The target is a lipid/polyisoprenoid-binding YceI-like domain-containing protein from Campylobacterota: MKKTIMIFVMATAVLFAYEPTNVSVKFTAFKTPSKAGVSGGFDAIELSGKKEAKNVQEMLEGLKANINTGSVNSAHKERDEKLVNAFFNVQSNALIEAQIVSVKEAMLVVKITMNHQSIEVPMHYKVNDNFVQANGYIDLADFKMIPSLQEINKACYDLHEGKTWQDVAIEFSVTYQ

The starting design is a 64-residue minibinder: MARITREEYEEAARAAREIFPEHFAQGDHDAFLRRVRENPEKFPASLRAFYRYYRELRRELARQ

Backbone model:
């Protein structure tokens, strides 16, 4: 008769809980025929995602940000007012939604919803100690936002030398614990 | 704007094969850039967005 040997090995599972603690977004718009860059971000971003992910990739998958465009911050109050009044509000873009829908080894795909258009944007990302940084580009025409681009170009005509570009560089960083 | 290393450029190219395998034949990144540049309307918006990023990496690398 076989006797059950009860060796109760208490396996200590080390819980690696990867949780996003902060997000920042940076955009760089381009002006003048020489394509001079102007950068800004947003102060009000609502982040939602997993509380206990096993690794960085799992933490990023499905991570969602709701961005209040009224919180735009380019470190220049007058420019921020123009961005709200002569760009974001022109087509009633009070909210930008961004959700990571795919994560690969060095690229992730963000579904950006703005102006009732959803565009999947591949972004190159890198993981550093306690944060992730991703970079990519969008074209405002893909969001049907050329009217908004034209209005900001008019509002800033002299400063932009009559040219504002539809390409926008985008970047985000996610800090995690 | 931070400098881009050749390693970062090549990493982006490898990652593109993971996302767009049907558009990235073995190793010919110049053919990809040319195809999108010449006929952008034939490509989905997601691939055009990646093309813009990849083009900027290449331009930055060439300036170094």
């Amino acid at each position: 008769m076989k006797k059950t040997i009860m060796i109760f090995v208490m396996a200590t599972a080390v819980l690696f809980a990867y949780e996003p603690t902060n997000v920042s977004v940076k955009f760089t718009a381009f002006k003048t025929p020489s394509k001079a860059g102007v950068s800004g971000g947003f102060d009000a971003i609502e982040l939602s995602g997993k509380k206990e992910a096993k690794n960085v990739q799992e933490m990023l998958e499905g991570l969602k940000a709701n961005i209040n465009t009224g919180s735009v911050n380019s470190a220049h109050k007058e420019r921020d007012e123009k961005l709200v009044n002569a760009f974001f509000n022109v087509q009633s873009n009070a909210l930008i939604e961004a959700q990571i829908v795919s994560v690969k080894e060095a690229m992730l795909v963000v579904k950006i919803t703005m102006n009732h258009q959803s565009i999947e944007v591949p972004m190159h990302y890198k993981v550093n100690d306690n944060f992730v940084q991703a970079n990519g580009y969008i074209d405002l025409a893909d969001f049907k936002m050329i009217p908004s681009l034209q209005e900001i170009n008019k509002a800033c005509y002299d400063l932009h030398e009559g040219k504002t570009w539809q390409d926008v560089a985008i970047e985000f960083s996610v800090t995690y614990q | 704007m931070a400098r881009i290393t050749r390693e970062e450029y090549e990493e982006a190219a490898r990652a593109a094969r993971e996302i767009f395998p049907e558009h990235f034949a073995q190793g010919d990144h110049d053919a990809f850039l040319r195809r999108v540049r010449e006929n952008p309307e034939k490509f989905p918006a997601s691939l055009r967005a990646f093309y813009r990023y990849y083009r900027e990496l290449r331009r930055e690398l060439a300036r170094q």

The site lies mostly on the target's β-strands. Met107, Val109 and Pro122 form a hydrophobic patch, with the rings of His124 and Tyr137 nearby. Around them are charged residues, including Lys104, Glu105, Glu120, Lys126, Asp139 and Asp142. The binder meets this surface with helices 1 and 3; any residue numbered above 100 here is the target's.

All structures and binding outcomes described here are computed, not measured. Each mutant is made from the baseline, the best design so far, and compared with it.

The first mutant is E18D+E56G. Binder Glu18, in helix 1, rests against target Lys104 and hydrogen-bonds to the backbone of Glu105, close to that residue's negative charge. Glu56, in helix 3, touches target Tyr137. Against the target, this mutant is predicted to perform worse than the starting design, which remains the baseline. It yields no reliable pose. Shorter side chains may lose both sets of contacts, and glycine may loosen the helix, but the effects cannot be separated.

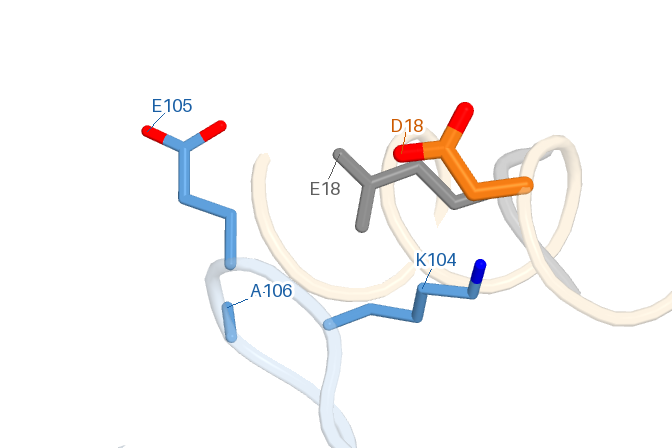
E18D beside target Lys104, Glu105 and Ala106, with the old side chain gray, the new one orange and target residues blue. Here and below, any dashes link polar atoms that lie close in one sampled model; the text goes by what most predictions agree on, which may be fewer bonds.

I19R replaces a helix 1 isoleucine that sits on target Met107 and Val109. Following this mutation, the complex shows greatly improved predicted binding, and the mutant becomes the baseline. Arg19 forms a salt bridge with target Glu120, and the pose shifts: binder Ile4 reaches His124, Glu8 trades its Lys126 salt bridge for contacts with Ala106 and His124, and Glu11 and Ala15 leave Ala106. The new charge pair probably helps, though the repositioning may matter too.

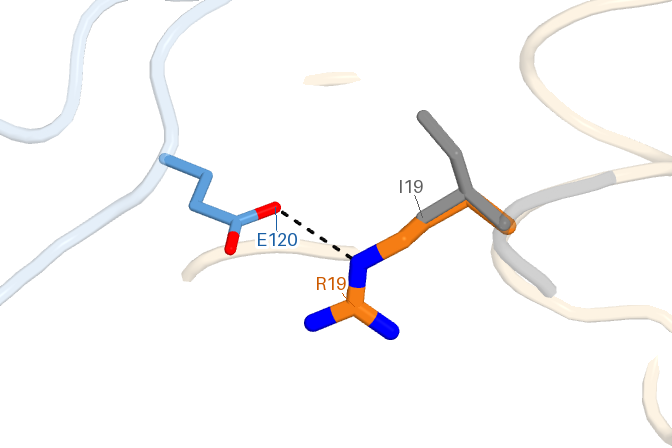
I19R and target Glu120, with the old binder laid onto the new pose.

A12V+S46G+Y53L alters both contacting helices. Binder Ala12 only grazes target Met107, Ser46 touches Glu120 and hydrogen-bonds to its backbone, and Tyr53 covers Met107, Pro122, Met123 and His124. The binder carrying these mutations outperforms the baseline in modelled binding, and all three are kept. Val12 now contacts target Ala106 and Met107, Leu53 lies against Pro122, Met123, His124 and Tyr137, and Gly46 makes little contact. Binder Met1 also reaches Tyr137, and Arg3 and Glu8 engage Lys126, while Glu8 and Glu11 each lose a hydrogen bond. A closer hydrophobic fit is plausible, but no single mutation can take the credit.

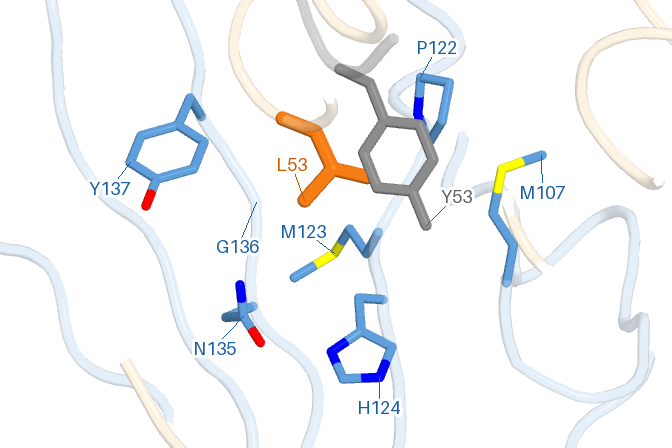
Y53L among target Met107, Pro122, Met123, His124 and Tyr137.

M1W changes the binder's first residue, which touches target Tyr137. One would expect this mutant to bind more weakly than the baseline, so methionine stays. Trp1 lies against target His124 and Asn135 instead. The rigid indole may suit this spot less well than a flexible methionine.

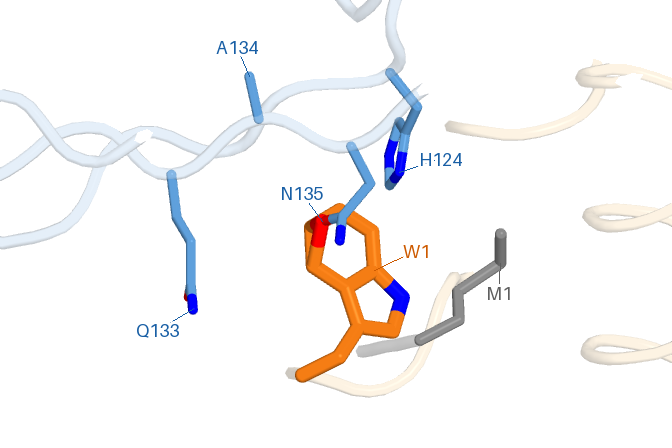
M1W near target His124, Gln133, Ala134 and Asn135, with the old binder laid onto the new pose.

V12L enlarges the helix 1 residue that contacts target Ala106 and Met107. In a word, the prediction is worse, and by a wide margin, so valine stays. Leu12 keeps Met107 but loses Ala106, while binder Ala15 and Ala49 come away from target Lys104 and Val121. Losses on both helices suggest that leucine is too large and props the interface open.

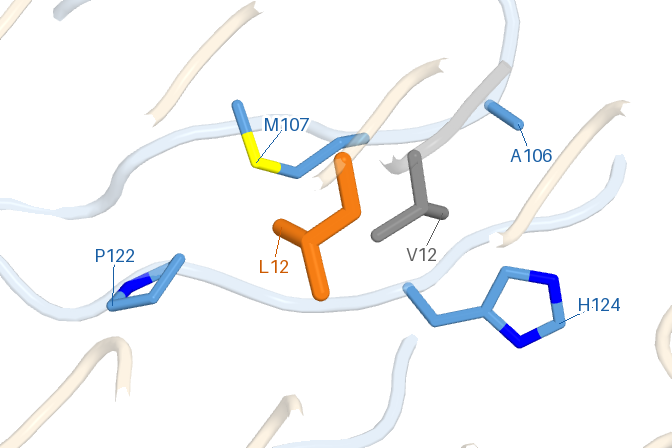
V12L beside target Ala106, Met107, Pro122 and His124.

R3G+E8T changes two partners of target Lys126: Arg3, in the binder's N-terminal loop, makes a backbone hydrogen bond to it, and Glu8, in helix 1, a salt bridge. This mutant is predicted to perform on par with the baseline and is not adopted. Gly3 has no lasting contact, and Thr8 touches target His124. Binder Met1, Ile4 and Val12 lose contacts, but Glu11 gains hydrogen bonds to the target backbone from Glu105 to Met107, which may offset the losses.

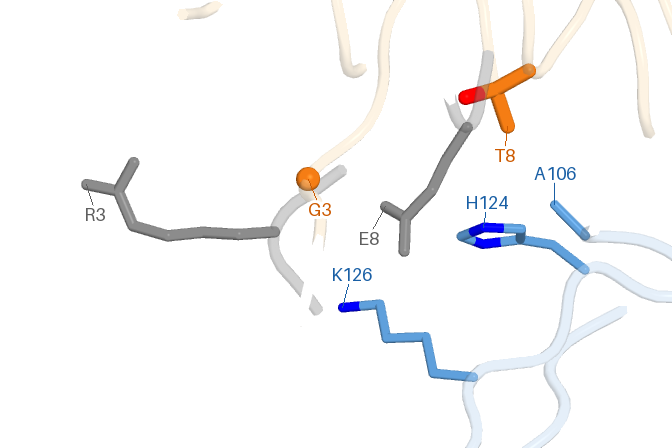
R3G+E8T with target Ala106, His124 and Lys126.

R3K+A49Q replaces Arg3, with its backbone bond to target Lys126, and helix 3's Ala49, which rests on Val121. Following these mutations, computed binding is severely impaired, and both are dropped. Lys3 preserves the backbone bond. Gln49 touches target Val121 and Ile138 and hydrogen-bonds to Asp142 and the Asp139 backbone, but binder Arg52 loses its salt bridge to Asp142. Glutamine may be displacing a more valuable interaction, although the mutation at position 3 could contribute.

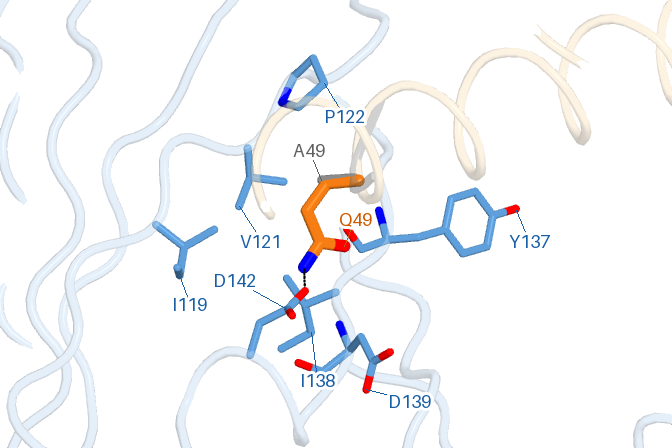
A49Q among target Val121, Ile138, Asp139 and Asp142.

E18Q removes the charge from binder Glu18, which in the current baseline forms a salt bridge with target Lys104. The binder carrying it underperforms the baseline in predicted binding and is set aside. Gln18 hardly reaches Lys104. Since glutamine and glutamate are nearly the same size, lost electrostatic attraction is the likely cause.

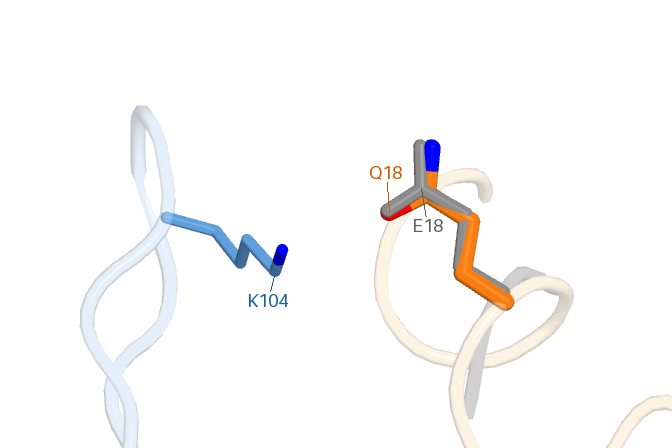
E18Q beside target Lys104.

L53I swaps in an isomer of the helix 3 leucine that contacts target Pro122, Met123, His124 and Tyr137. One would expect this mutant to bind far more weakly, and leucine stays. No dependable pose emerges. Isoleucine branches closer to the backbone, so the position probably needs a particular shape as well as hydrophobicity.

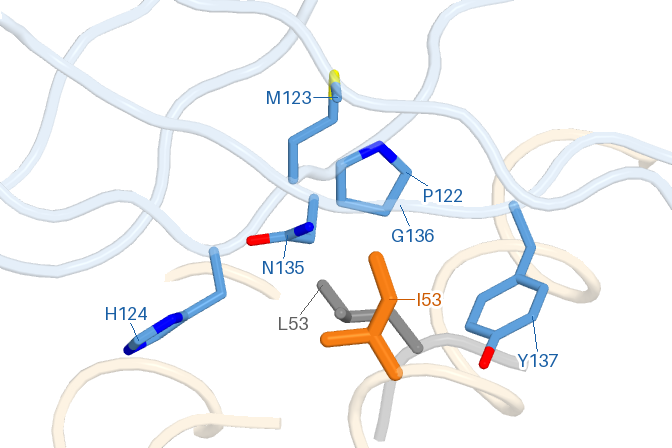
L53I with target Pro122, Met123, His124 and Tyr137.

E11A trims a helix 1 glutamate that lies against target Glu105, with their like charges close together. The predicted verdict is much worse, so Glu11 is retained. The mutant cannot be placed on the target with confidence, and the baseline contacts do not explain why. Glu11 hydrogen-bonds to the target backbone in related designs, so it may do more than the apparent repulsion suggests.

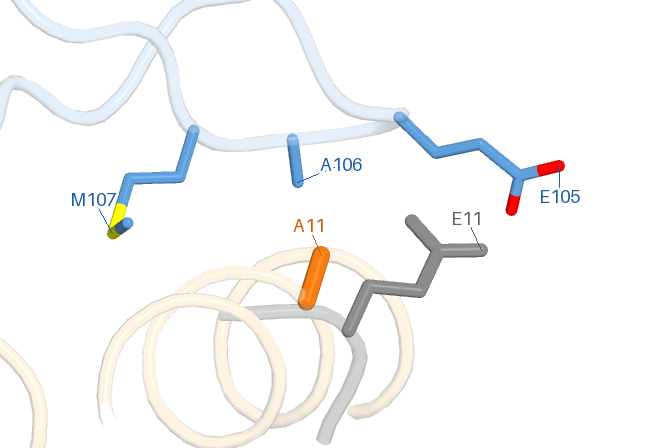
E11A laid onto the earlier design's pose, near target Glu105, Ala106 and Met107.

R19L+R52T+E56D changes three charged binder residues. Arg19 touches target Val109 and pairs with Glu120, Arg52 pairs with Asp139 and Asp142, and both Arg52 and Glu56 lean on Tyr137. Against the target, the mutant is predicted to perform worse, and the baseline stands. Leu19 contacts target Lys104, Met107 and Val109, Thr52 keeps only Tyr137, and Asp56 adds a hydrogen bond to that tyrosine. These contacts, with some rearranged packing elsewhere, probably fail to repay the lost salt bridges.

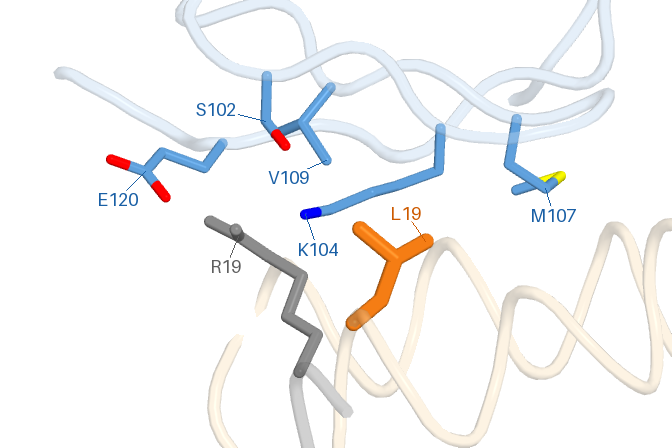
R19L among target Ser102, Lys104, Met107, Val109 and Glu120.

A49S+E56D alters helix 3 where Ala49 meets target Val121 and Glu56 meets Tyr137. Following these mutations, the complex shows impaired modelled binding, and neither is kept. Both new residues hydrogen-bond to target Tyr137, Ser49 to its backbone, and binder Glu11 gains backbone bonds too. However, the Val121 contact goes, as does packing by binder Met1, Val12 and Ala15. Polar groups must shed water to bond at an interface, so the trade may be a poor one.

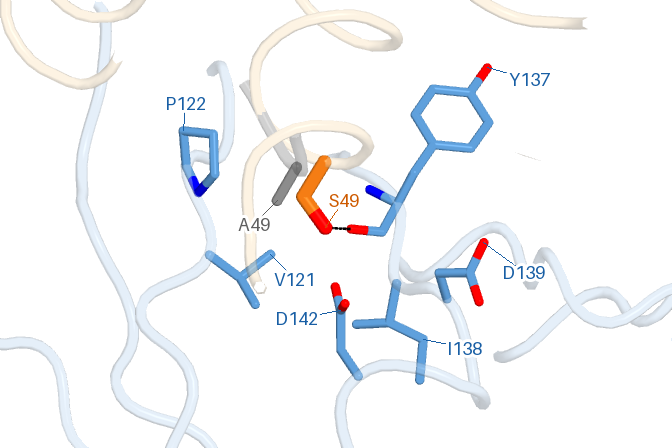
A49S near target Val121, Pro122, Tyr137 and Ile138.

F20L+R52E changes Phe20, a binder loop residue resting on target Pro122, and Arg52, which touches Tyr137 and bridges to Asp139 and Asp142. The binder carrying this pair falls far short of the baseline in predicted binding and is discarded. There is no trustworthy pose to inspect. A glutamate facing two aspartates would likely be repelled, and losing the phenyl ring may add to the cost.

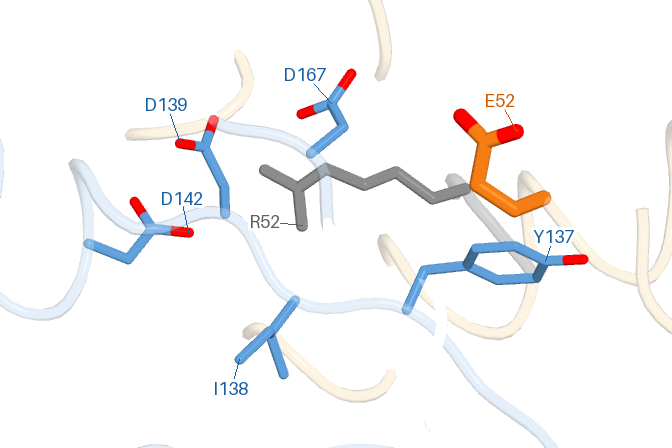
R52E laid onto the earlier design's pose, near target Tyr137, Asp139, Asp142 and Asp167.

F20L+F50H+L57I replaces three hydrophobic binder residues. Phe20 touches target Pro122, while in helix 3 Phe50 covers Met107 and Pro122 and Leu57 meets His124. One would expect this mutant to bind much more weakly, and the baseline is unchanged. Its placement is again uncertain. A polar histidine may suit the hydrophobic patch poorly, but F20L appears in this mutant and the previous one without being tested alone, so the blame cannot be assigned.

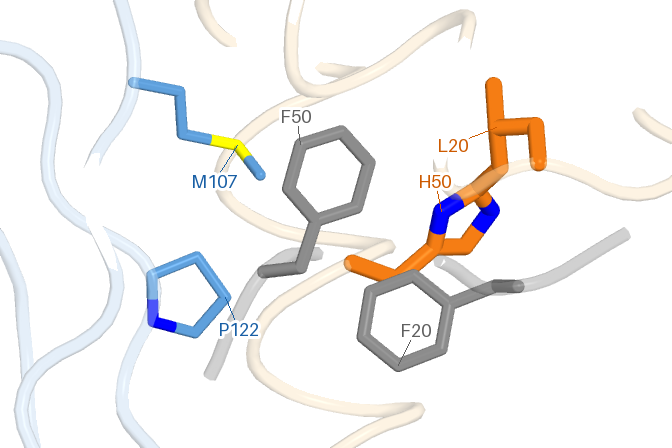
F20L+F50H laid onto the earlier design's pose, with target Met107 and Pro122.

L53R puts a charged side chain where binder Leu53 contacts target Pro122, Met123, His124 and Tyr137. Summed up briefly, the prediction is far worse, and leucine again stays. No convincing pose is found. Arginine would probably have to bury its charge in a snug space with no acidic partner among those residues.

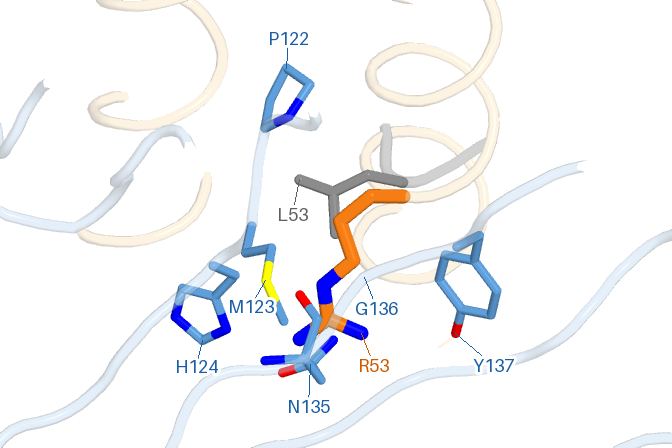
L53R laid onto the earlier design's pose, among target Pro122, Met123, His124 and Tyr137.

R3P+A16G changes binder Arg3, with its backbone hydrogen bond to target Lys126, and helix 1's Ala16, which just brushes Met107. Against the target, this mutant is predicted to perform better, and it becomes the baseline. Pro3 keeps the backbone bond, and Gly16 still only skims Met107. Binder Met1 moves from target Tyr137 onto His124, Tyr125 and Lys126. Proline may stiffen the N-terminal loop in a shape that suits this strand, though a contribution from Gly16 cannot be excluded.

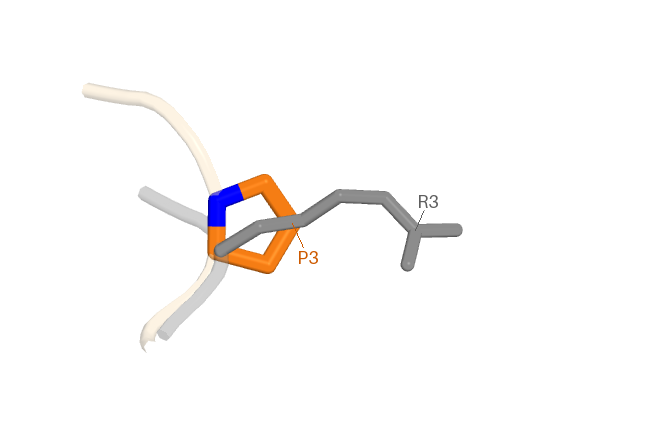
R3P, with no target residue close enough to be drawn.

That mutant is the best design overall. It carries R3P+A12V+A16G+I19R+S46G+Y53L, has a confidently modelled interface, and is predicted to bind far better than the starting design.

Its sequence is: MAPITREEYEEVARAGRERFPEHFAQGDHDAFLRRVRENPEKFPAGLRAFYRLYRELRRELARQ

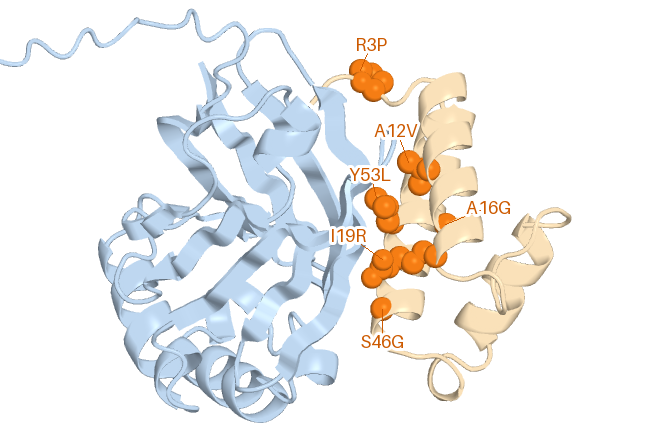
The whole final complex, with the target pale blue, the binder pale orange and side chains that differ from the start as orange spheres.

The predictions favor a closely fitted hydrophobic center over target Ala106, Met107 and Val121 through His124. On the binder, that means valine at 12 and leucine at 53, where even similar replacements are costly. They also favor keeping a small alanine at 49, phenylalanines at 20 and 50, and leucine at 57, though that evidence comes from combined mutations.

Around this center, they favor complementary charges: binder Arg19 for target Glu120, and Arg52 for the acidic patch at Asp139 and Asp142. Binder Arg48 also pairs with Asp142 but is never varied. Glutamates at binder positions 11 and 18 are worth keeping despite their modest showing among the final contacts, whereas the bridge from Glu8 to target Lys126 appears replaceable. At the N-terminus, the favored arrangement is a flexible Met1 against the target strand and a backbone bond from Pro3 to Lys126.

The predictions argue against extra bulk at binder positions 1 and 12, isoleucine or arginine at 53, and, less certainly, polar residues at 49 and 50 or an acid at 52. Added hydrogen bonds do not appear to pay when they cost existing packing or salt bridges.